# Fitting an antibody to a plasmid stabilization protein

How does an antibody grip a surface where lysines, arginines and glutamates lie among hydrophobic side chains? Covering nonpolar atoms is generally favorable, but taking a charge out of water is costly unless it finds a partner. This site on a bacterial plasmid stabilization protein poses that problem for an antibody Fv. All structures and binding changes described here are computed predictions, not measurements.

Target: MNSSENSTYKVQLLAQPRSYLKRVDRATQKRIATAIEAISANPVSGPNIKPLRGFTQKYRYRVGDIRIIYNVKIEERLIIIEVIGPRGDVYKK

Starting antibody: VH: QVQLVQSGAEVKKPGASVKVSCKAFGYSFILYAIHWVRQAPGQGLEWVGWIIPHSGNTKYAQKFQGRVTMTRDTSISTAYMELSRLRSDDTAVYYCARLGFPFNPYDEGVWGQGTMVTVSS VL: DIQMTQSPSSVSASVGDRVTIACRASQDIYKFLNWYQQRPGKAPQLLIYAASNLQSGVPSRFSGSGSGTDFTLTINSLQPEDFATYYCQQGFSRSFTFGGGTKLEIK

This is the structural model for those sequences.
């Protein structure tokens, strides 16, 4: 009945998110890990999710003062976590 | 360097339980699922289940549901697998493995050295 | 559960041969398919992830291909150290499954 196992998105962390997770404390690691699980279950809608203007299929997930920027690749069943950091840092260009 | 180190070999009688430990080094233990995979002598690999260390959430193969319990202690970066009501056909090498962030097939696979569990009367 | 069917179950080959091992999934698993090598008495080692990507340190004579349900591992110039058992494994569902294995024997 529940087919979530066959329709669940897989998650890939790029280099910056992996480095960021190595630098933060365990409490922050746990908060981010919980957020990423929520993203994998429901990537495009929720109170902490906003689409990013000017990007197709990019979103941000809010975890307190931390933002997670990710891309949803529907055809590949894949979510790419591109950037994690404080909100002032993740939008820099 | 990422490494998983398992507890030593065990000899058990039928009906007993065994608890195998898997200690992680060189990475953030709470971020990645720990899988348990067993291999009976001369046979193939058989997935037993996984645990997600930050939440303690588990998934078990149907065959082991009701006999296996996976736990972890995040303060010492250690995962455990306990198998109860042992039978002779539970004799196998039991591996722990890190197979990436939950549901992420692109992370490097890391395997423990294996723990031989022998069940005999 | 997603069944993974490997063929052949064993193969004998000579050094320098090209060997192909097949793996079929019972449903679409996209590219979420890994290949492992297990030498006698050792833990399995990842060779190929996501169907076609070589793991760091794996010789270029190994290659993988496929998507959906049909996957192939190829060894293009068999070496003596390639004597091992090879397993495919699907990582698409939360309930992982392995193929039955292919034992490669060097003549």
């Amino acid at each position: 009945m529940n087919s979530s196992e066959n329709s669940t998105y897989k998650v890939q962390l790029l280099a910056q998110p992996r480095s960021y997770l190595k630098r933060v404390d365990r409490a922050t690691q746990k908060r981010i890990a919980t957020a990423i699980e929520a993203i994998s279950a429901n990537p495009v809608s929720g109170p902490n999710i906003k689409p990013l203007r000017g990007f197709t299929q990019k979103y941000r997930y809010r975890v307190g003062d931390i933002r997670i920027i990710y891309n949803v690749k529907i055809e590949e069943r894949l979510i790419i976590i591109e950037v994690i950091g404080p909100r002032g840092d993740v939008y820099k260009k | 360097q990422v490494q998983l180190v398992q507890s030593g070999a065990e000899v058990k009688k039928p009906g007993a339980s065994v608890k195998v430990s898997c200690k992680a080094f060189g990475y953030s233990f709470i971020l990645y699922a720990i899988h348990w995979v067993r291999q009976a002598p001369g046979q193939g690999l058989e997935w037993v289940g996984w645990i997600i260390p930050h939440s303690g959430n588990t998934k078990y193969a149907q065959k082991f549901q009701g006999r296996v319990t996976m736990t972890r202690d995040t303060s010492i970066s250690t995962a455990y697998m306990e198998l109860s009501r042992l039978r002779s056909d539970d004799t196998a090498v039991y591996y722990c493995a890190r197979l990436g962030f939950p549901f992420n097939p692109y992370d490097e696979g890391v395997w423990g050295q294996g723990t031989m569990v022998t069940v005999s009367s | 559960d997603i069944q993974m069917t490997q063929s052949p179950s064993s193969v004998s080959a000579s050094v320098g041969d090209r060997v192909t091992i097949a793996c079929r999934a019972s449903q679409d698993i996209y590219k979420f398919l890994n290949w492992y090598q297990q030498r006698p008495g050792k833990a399995p080692q990842l060779l190929i992830y996501a169907a076609s990507n070589l793991q760091s340190g794996v010789p270029s004579r190994f290659s993988g291909s496929g998507s959906g349900t049909d996957f192939t591992l190829t060894i293009n110039s068999l070496q003596p150290e390639d004597f091992a058992t090879y397993y495919c494994q699907q990582g698409f569902s939360r309930s992982f499954t392995f193929g039955g294995g292919t034992k490669l024997e060097i003549k």

Numbering is sequential along each chain, with no antibody numbering scheme. Antibody residues are marked heavy or light, and the starting antibody is the first running best.

## Step 1

Heavy P102 grazes target E37, while light F92 rests on target N6 and hydrogen-bonds through its backbone to K10. Should we expect heavy P102->D with light F92->R to boost binding?

Result: No, expect a decline. Heavy D102 forms a salt bridge with target K10 and a backbone hydrogen bond with V11, but light R92 puts positive charge beside target K10 and R77. Repulsion may outweigh the gains.

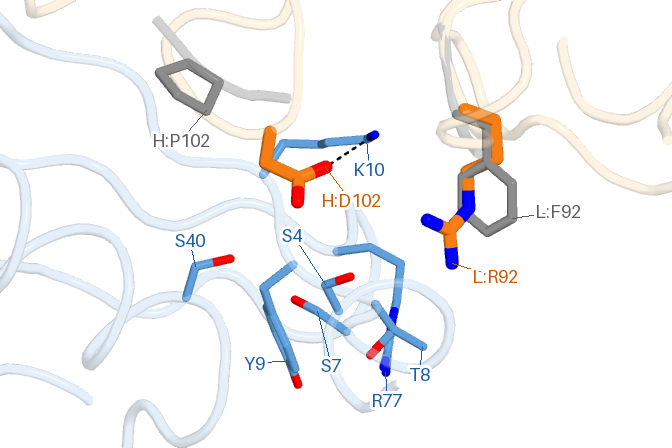
Light F92->R and heavy P102->D, with old side chains gray, new ones orange, and target residues including K10 and R77 blue. Dashes in these pictures mark polar contacts in a single prediction; some don't hold up in repeat predictions, and the text doesn't count them.

## Step 2

Heavy S28 hydrogen-bonds to target Q29. Heavy H54 lies against target A33 and T34 and hydrogen-bonds to E37. Does heavy S28->Q with heavy H54->D compromise binding relative to the running best?

Result: Yes, predicted binding suffers greatly, and the complex cannot be modelled reliably. Aspartate may repel target E37, though neither replacement is tested alone.

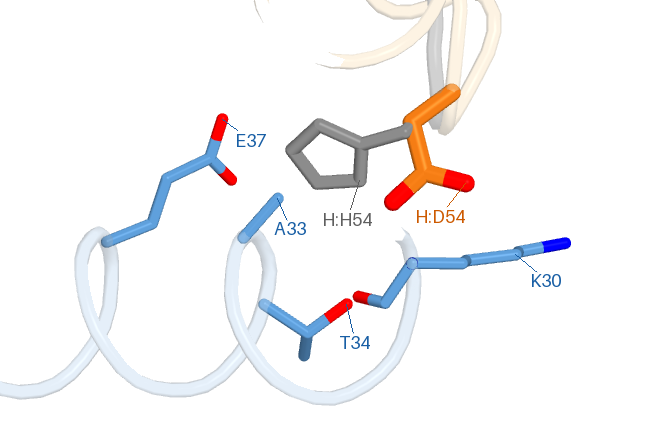
Heavy H54->D overlaid on the earlier pose, near target A33, T34 and E37.

## Step 3

Heavy L31 nestles against target L21 and Q29. Does the heavy L31->D variant bind more tightly than the running best?

Result: No, it is predicted to bind far less tightly. No dependable arrangement emerges, plausibly because a charge is a poor partner for target L21.

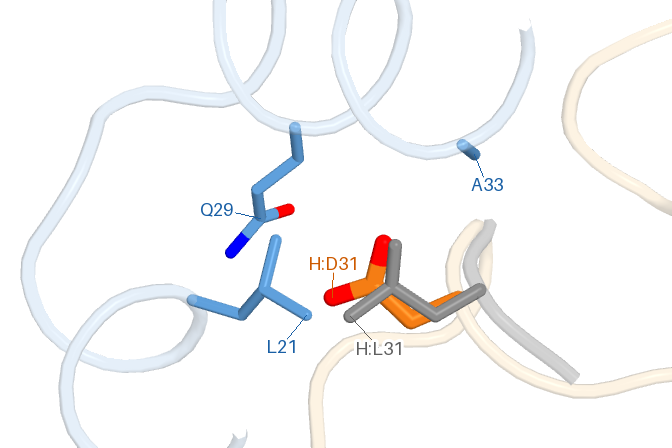
Heavy L31->D overlaid on the earlier pose, near target L21, Q29 and A33.

## Step 4

Suppose heavy H54->W replaces the histidine that meets target A33, T34 and E37. What happens to binding?

Result: Predicted binding increases, and this becomes the running best. Tryptophan preserves the hydrogen bond to target E37 and extends its packing to K30 and E37, while light R94 gains a salt bridge with target E37. A broader ring that still donates a hydrogen bond seems to suit this helix.

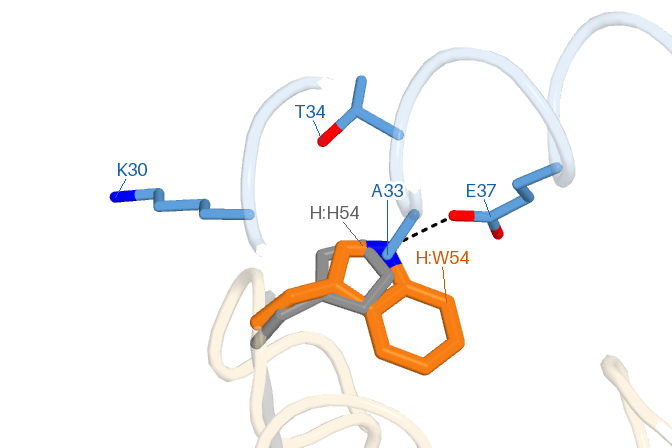
Heavy H54->W beside target K30, A33, T34 and E37.

## Step 5

Light F32 leans on target K10 and R77. What is the likely effect of light F32->E?

Result: Likely a large loss in binding, with no trustworthy model of the complex. Although both neighbors are positive, their long side chains may need a ring to lie against more than an opposite charge.

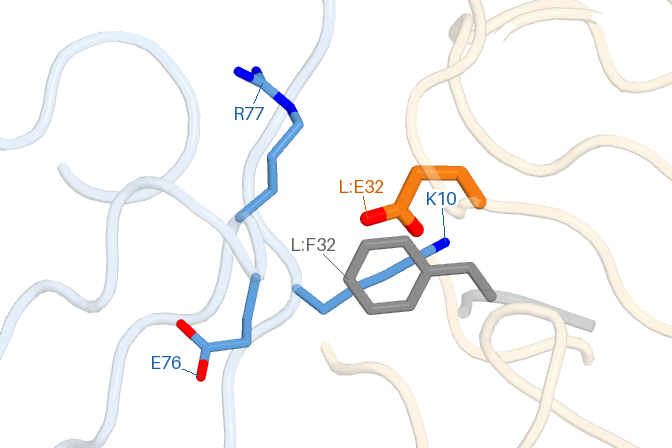
Light F32->E with target K10, E76 and R77.

## Step 6

Light F32->Y adds a hydroxyl to that same ring beside target K10 and R77. Should we expect a boost?

Result: No, expect little change, so the running best stands. Tyrosine stays against target K10 and trades R77 packing for a hydrogen bond to the E76 backbone. With shifts elsewhere, the exchange appears roughly even.

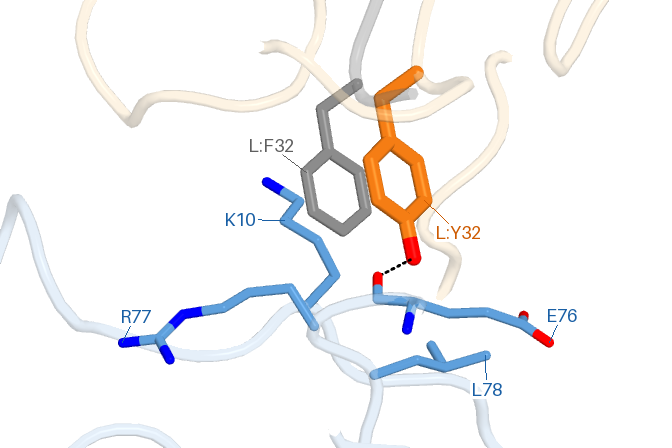
Light F32->Y among target K10, E76, R77 and L78.

## Step 7

Light F92 contacts target N6 and, through its backbone, K10. Does light F92->K compromise binding?

Result: Yes, it compromises predicted binding. The lysine loses those interactions and only brushes target K10. As in step 1, positive charge here may be unwelcome, though losing the ring could also explain both outcomes.

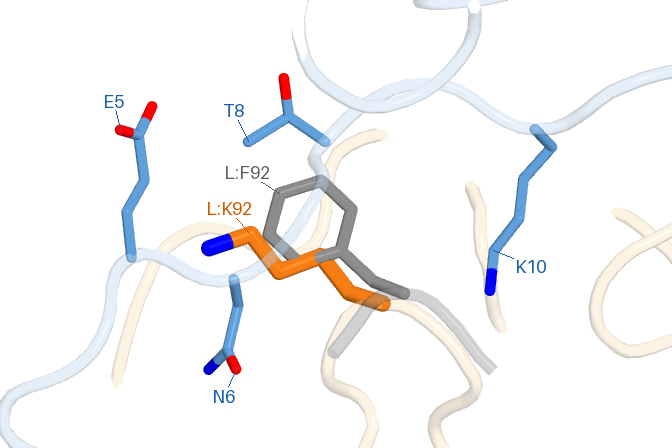
Light F92->K near target E5, N6, T8 and K10.

## Step 8

Light S95 and light F96 have no lasting contact with the target. Does a variant with light S95->Y and light F96->W bind more tightly than the running best?

Result: Yes, it is predicted to bind more tightly, and both replacements carry forward. Neither new residue steadily touches the target, so direct contacts do not explain the gain. Heavy F101 now reaches target L21, hinting at an indirect effect on loop position.

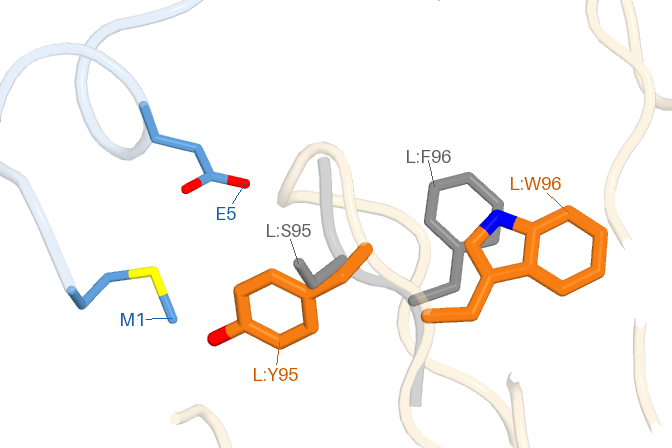
Light S95->Y and light F96->W with target M1 and E5.

## Step 9

Heavy L99 makes no regular target contact. Heavy F103 lies against target K10 and E37 and pairs backbones with V11, and heavy P105 also touches target K10. What happens on introducing heavy L99->D, heavy F103->L and heavy P105->D?

Result: Computed binding decreases. Heavy D105 forms a salt bridge with target R18, but heavy L103 disengages and heavy D99 finds no target partner. Lost packing around target K10 may contribute.

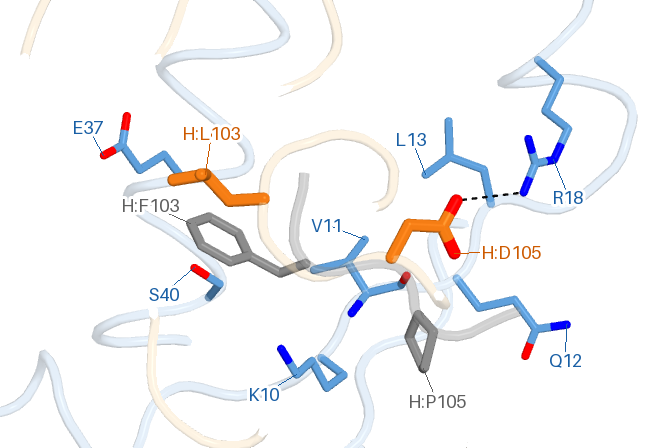
Heavy F103->L and heavy P105->D near target K10, V11, R18 and E37.

## Step 10

Heavy W54 covers target K30 and A33 and hydrogen-bonds to E37. Heavy F101 sits among target L13, L21, A33 and I36. What is the likely effect of heavy W54->H with heavy F101->L?

Result: Likely a large loss. Histidine still bonds to target E37, but leucine loses hold of the hydrophobic patch. Undoing step 4 and vacating that patch probably both hurt.

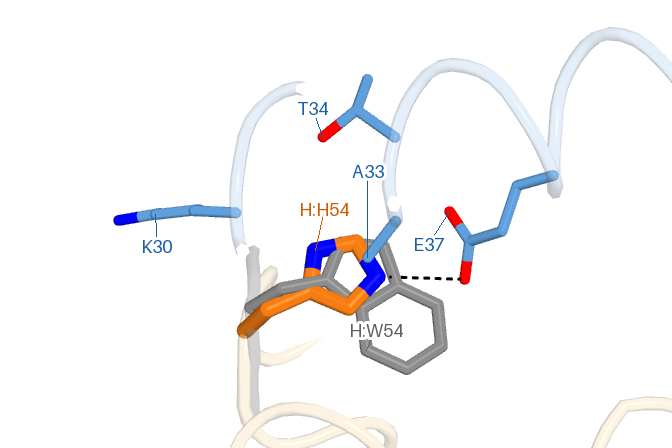
Heavy W54->H beside target K30, A33, T34 and E37.

## Step 11

Heavy S28 now only skims target Q29, heavy F101 fills the hydrophobic patch, and light F32 meets target K10 and R77. Should heavy S28->D, heavy F101->L and light F32->Y together boost binding?

Result: No, expect a steep decline. Heavy D28 makes no stable contact, and heavy L101 reaches only target L13. Light Y32 behaves as in step 6, where it is neutral, so suspicion falls on the heavy replacements.

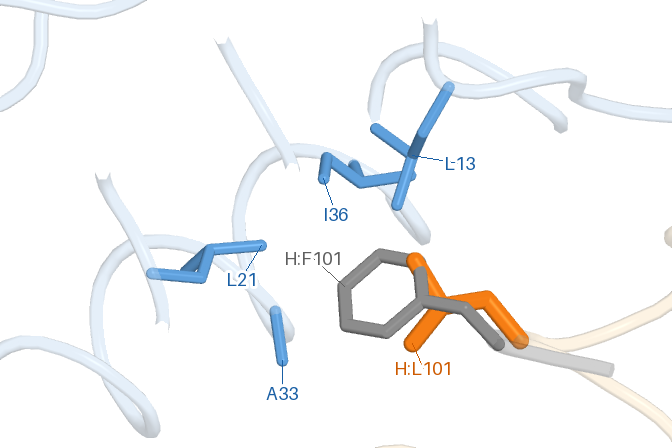
Heavy F101->L among target L13, L21, A33 and I36.

## Step 12

Heavy N104 touches target V11, and the light G91 backbone hydrogen-bonds to target K10. Does heavy N104->Y with light G91->Y compromise binding?

Result: No, the prediction roughly matches the running best, which is retained. Both tyrosines lie against target K10, and heavy Y104 also covers target V11, Q12 and L78. Heavy F101 and heavy F103 lose contacts, perhaps cancelling the benefit.

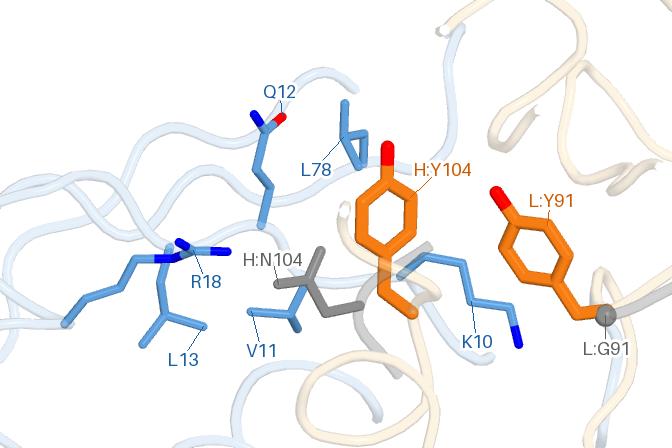
Heavy N104->Y and light G91->Y near target K10, V11, Q12 and L78.

## Step 13

Heavy Y106 rests on target Q12 and L78. Does the heavy Y106->F variant bind more tightly?

Result: No, it is predicted to bind about as tightly, and is not adopted. Phenylalanine keeps the same partners, suggesting that the hydroxyl adds little.

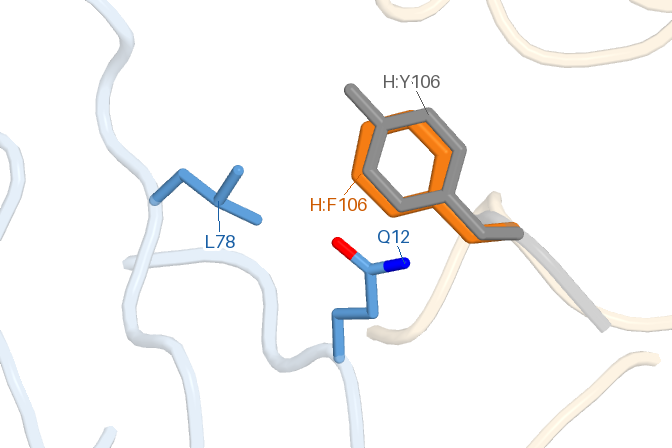
Heavy Y106->F beside target Q12 and L78.

## Step 14

Heavy F101 spans target L13, L21, A33 and I36, while light Y95 has no consistent target partner. What happens with heavy F101->L and light Y95->S?

Result: Predicted binding decreases. Leucine touches only target L13, and serine makes no lasting contact. Poorer coverage of the patch is a plausible cause, although partly reversing step 8 may matter too.

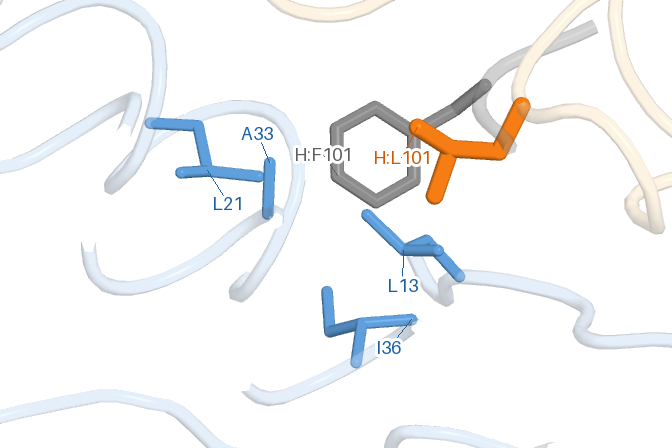
Heavy F101->L with target L13, L21, A33 and I36.

## Step 15

Heavy I52 grazes target E37, heavy Y106 covers target Q12 and L78, and light F32 adjoins target K10 and R77. What is the likely effect of heavy I52->L, heavy Y106->A and light F32->Y?

Result: Likely a gain, and all three enter the running best. Heavy L52 still only grazes its neighbor, and heavy A106 gives up the ring's contacts. Light Y32 lies against target K10 and bonds to the E76 backbone, while light K31 gains a salt bridge with target E76. Removing bulk may let the light chain settle differently, but no single replacement can be credited.

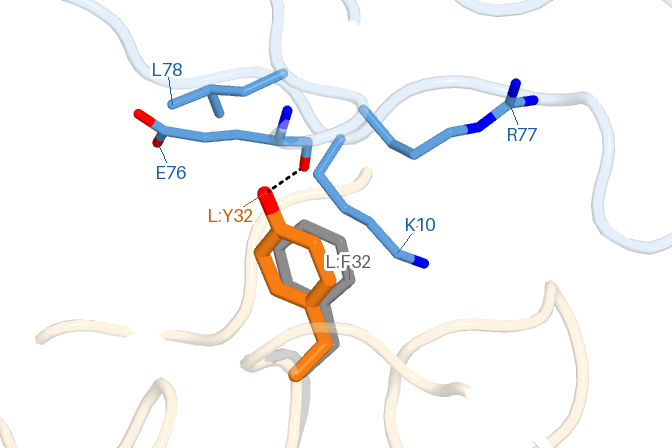
Light F32->Y near target K10, E76, R77 and L78.

## Step 16

Heavy L52 brushes target E37, and light Y32 engages target K10 and E76. Should we expect heavy L52->F with light Y32->S to boost binding?

Result: No, expect a sharp decline. Heavy F52 packs against target E37, but light S32 loses both partners, and other heavy contacts slip. Together with step 5, this suggests that light position 32 needs its ring.

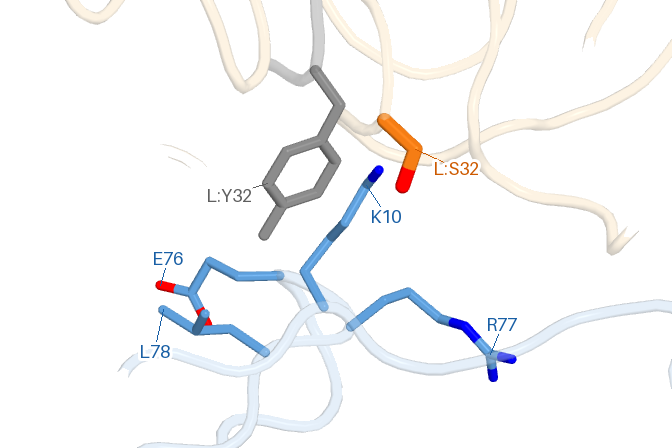
Light Y32->S with target K10, E76, R77 and L78.

## What this target wants

The overall best comes from step 15 and is predicted to bind far better than the start. It carries heavy I52->L, H54->W and Y106->A, with light F32->Y, S95->Y and F96->W.

Final antibody: VH: QVQLVQSGAEVKKPGASVKVSCKAFGYSFILYAIHWVRQAPGQGLEWVGWILPWSGNTKYAQKFQGRVTMTRDTSISTAYMELSRLRSDDTAVYYCARLGFPFNPADEGVWGQGTMVTVSS VL: DIQMTQSPSSVSASVGDRVTIACRASQDIYKYLNWYQQRPGKAPQLLIYAASNLQSGVPSRFSGSGSGTDFTLTINSLQPEDFATYYCQQGFSRYWTFGGGTKLEIK

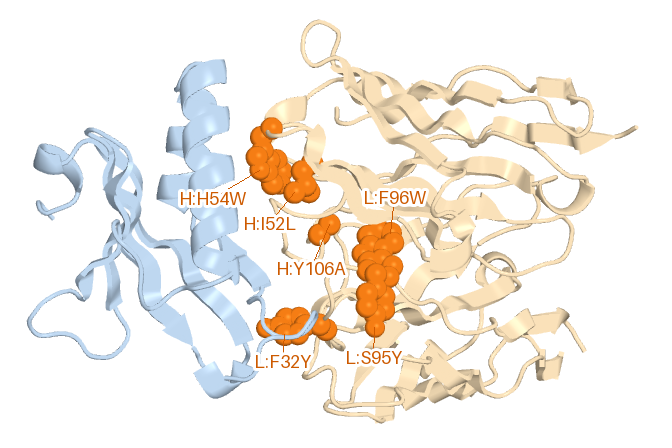
The final complex, with the target pale blue, the antibody pale orange, and side chains that differ from the start as orange spheres.

The predictions favor aromatic anchors: heavy F101 on target L13, L21 and I36, heavy W54 along the target helix from K30 to E37, and phenylalanine or tyrosine at light 32 against target K10. They also favor keeping nonpolar heavy L31 beside target L21, and the aromatic pair at light 95 and 96. Backbone hydrogen bonds from light 91 to 93 hold target K10, and salt bridges reach target E5, E37 and E76. The ring at heavy 106 appears dispensable.

The predictions disfavor aspartate at heavy 31, glutamate at light 32 and positive charge at light 92. Aspartate at heavy 54, leucine at heavy 101 and serine at light 32 also look unfavorable, though each appears only alongside other replacements. Even beside this target's charged residues, the predictions favor preserving a well-packed ring over exchanging it for a charge.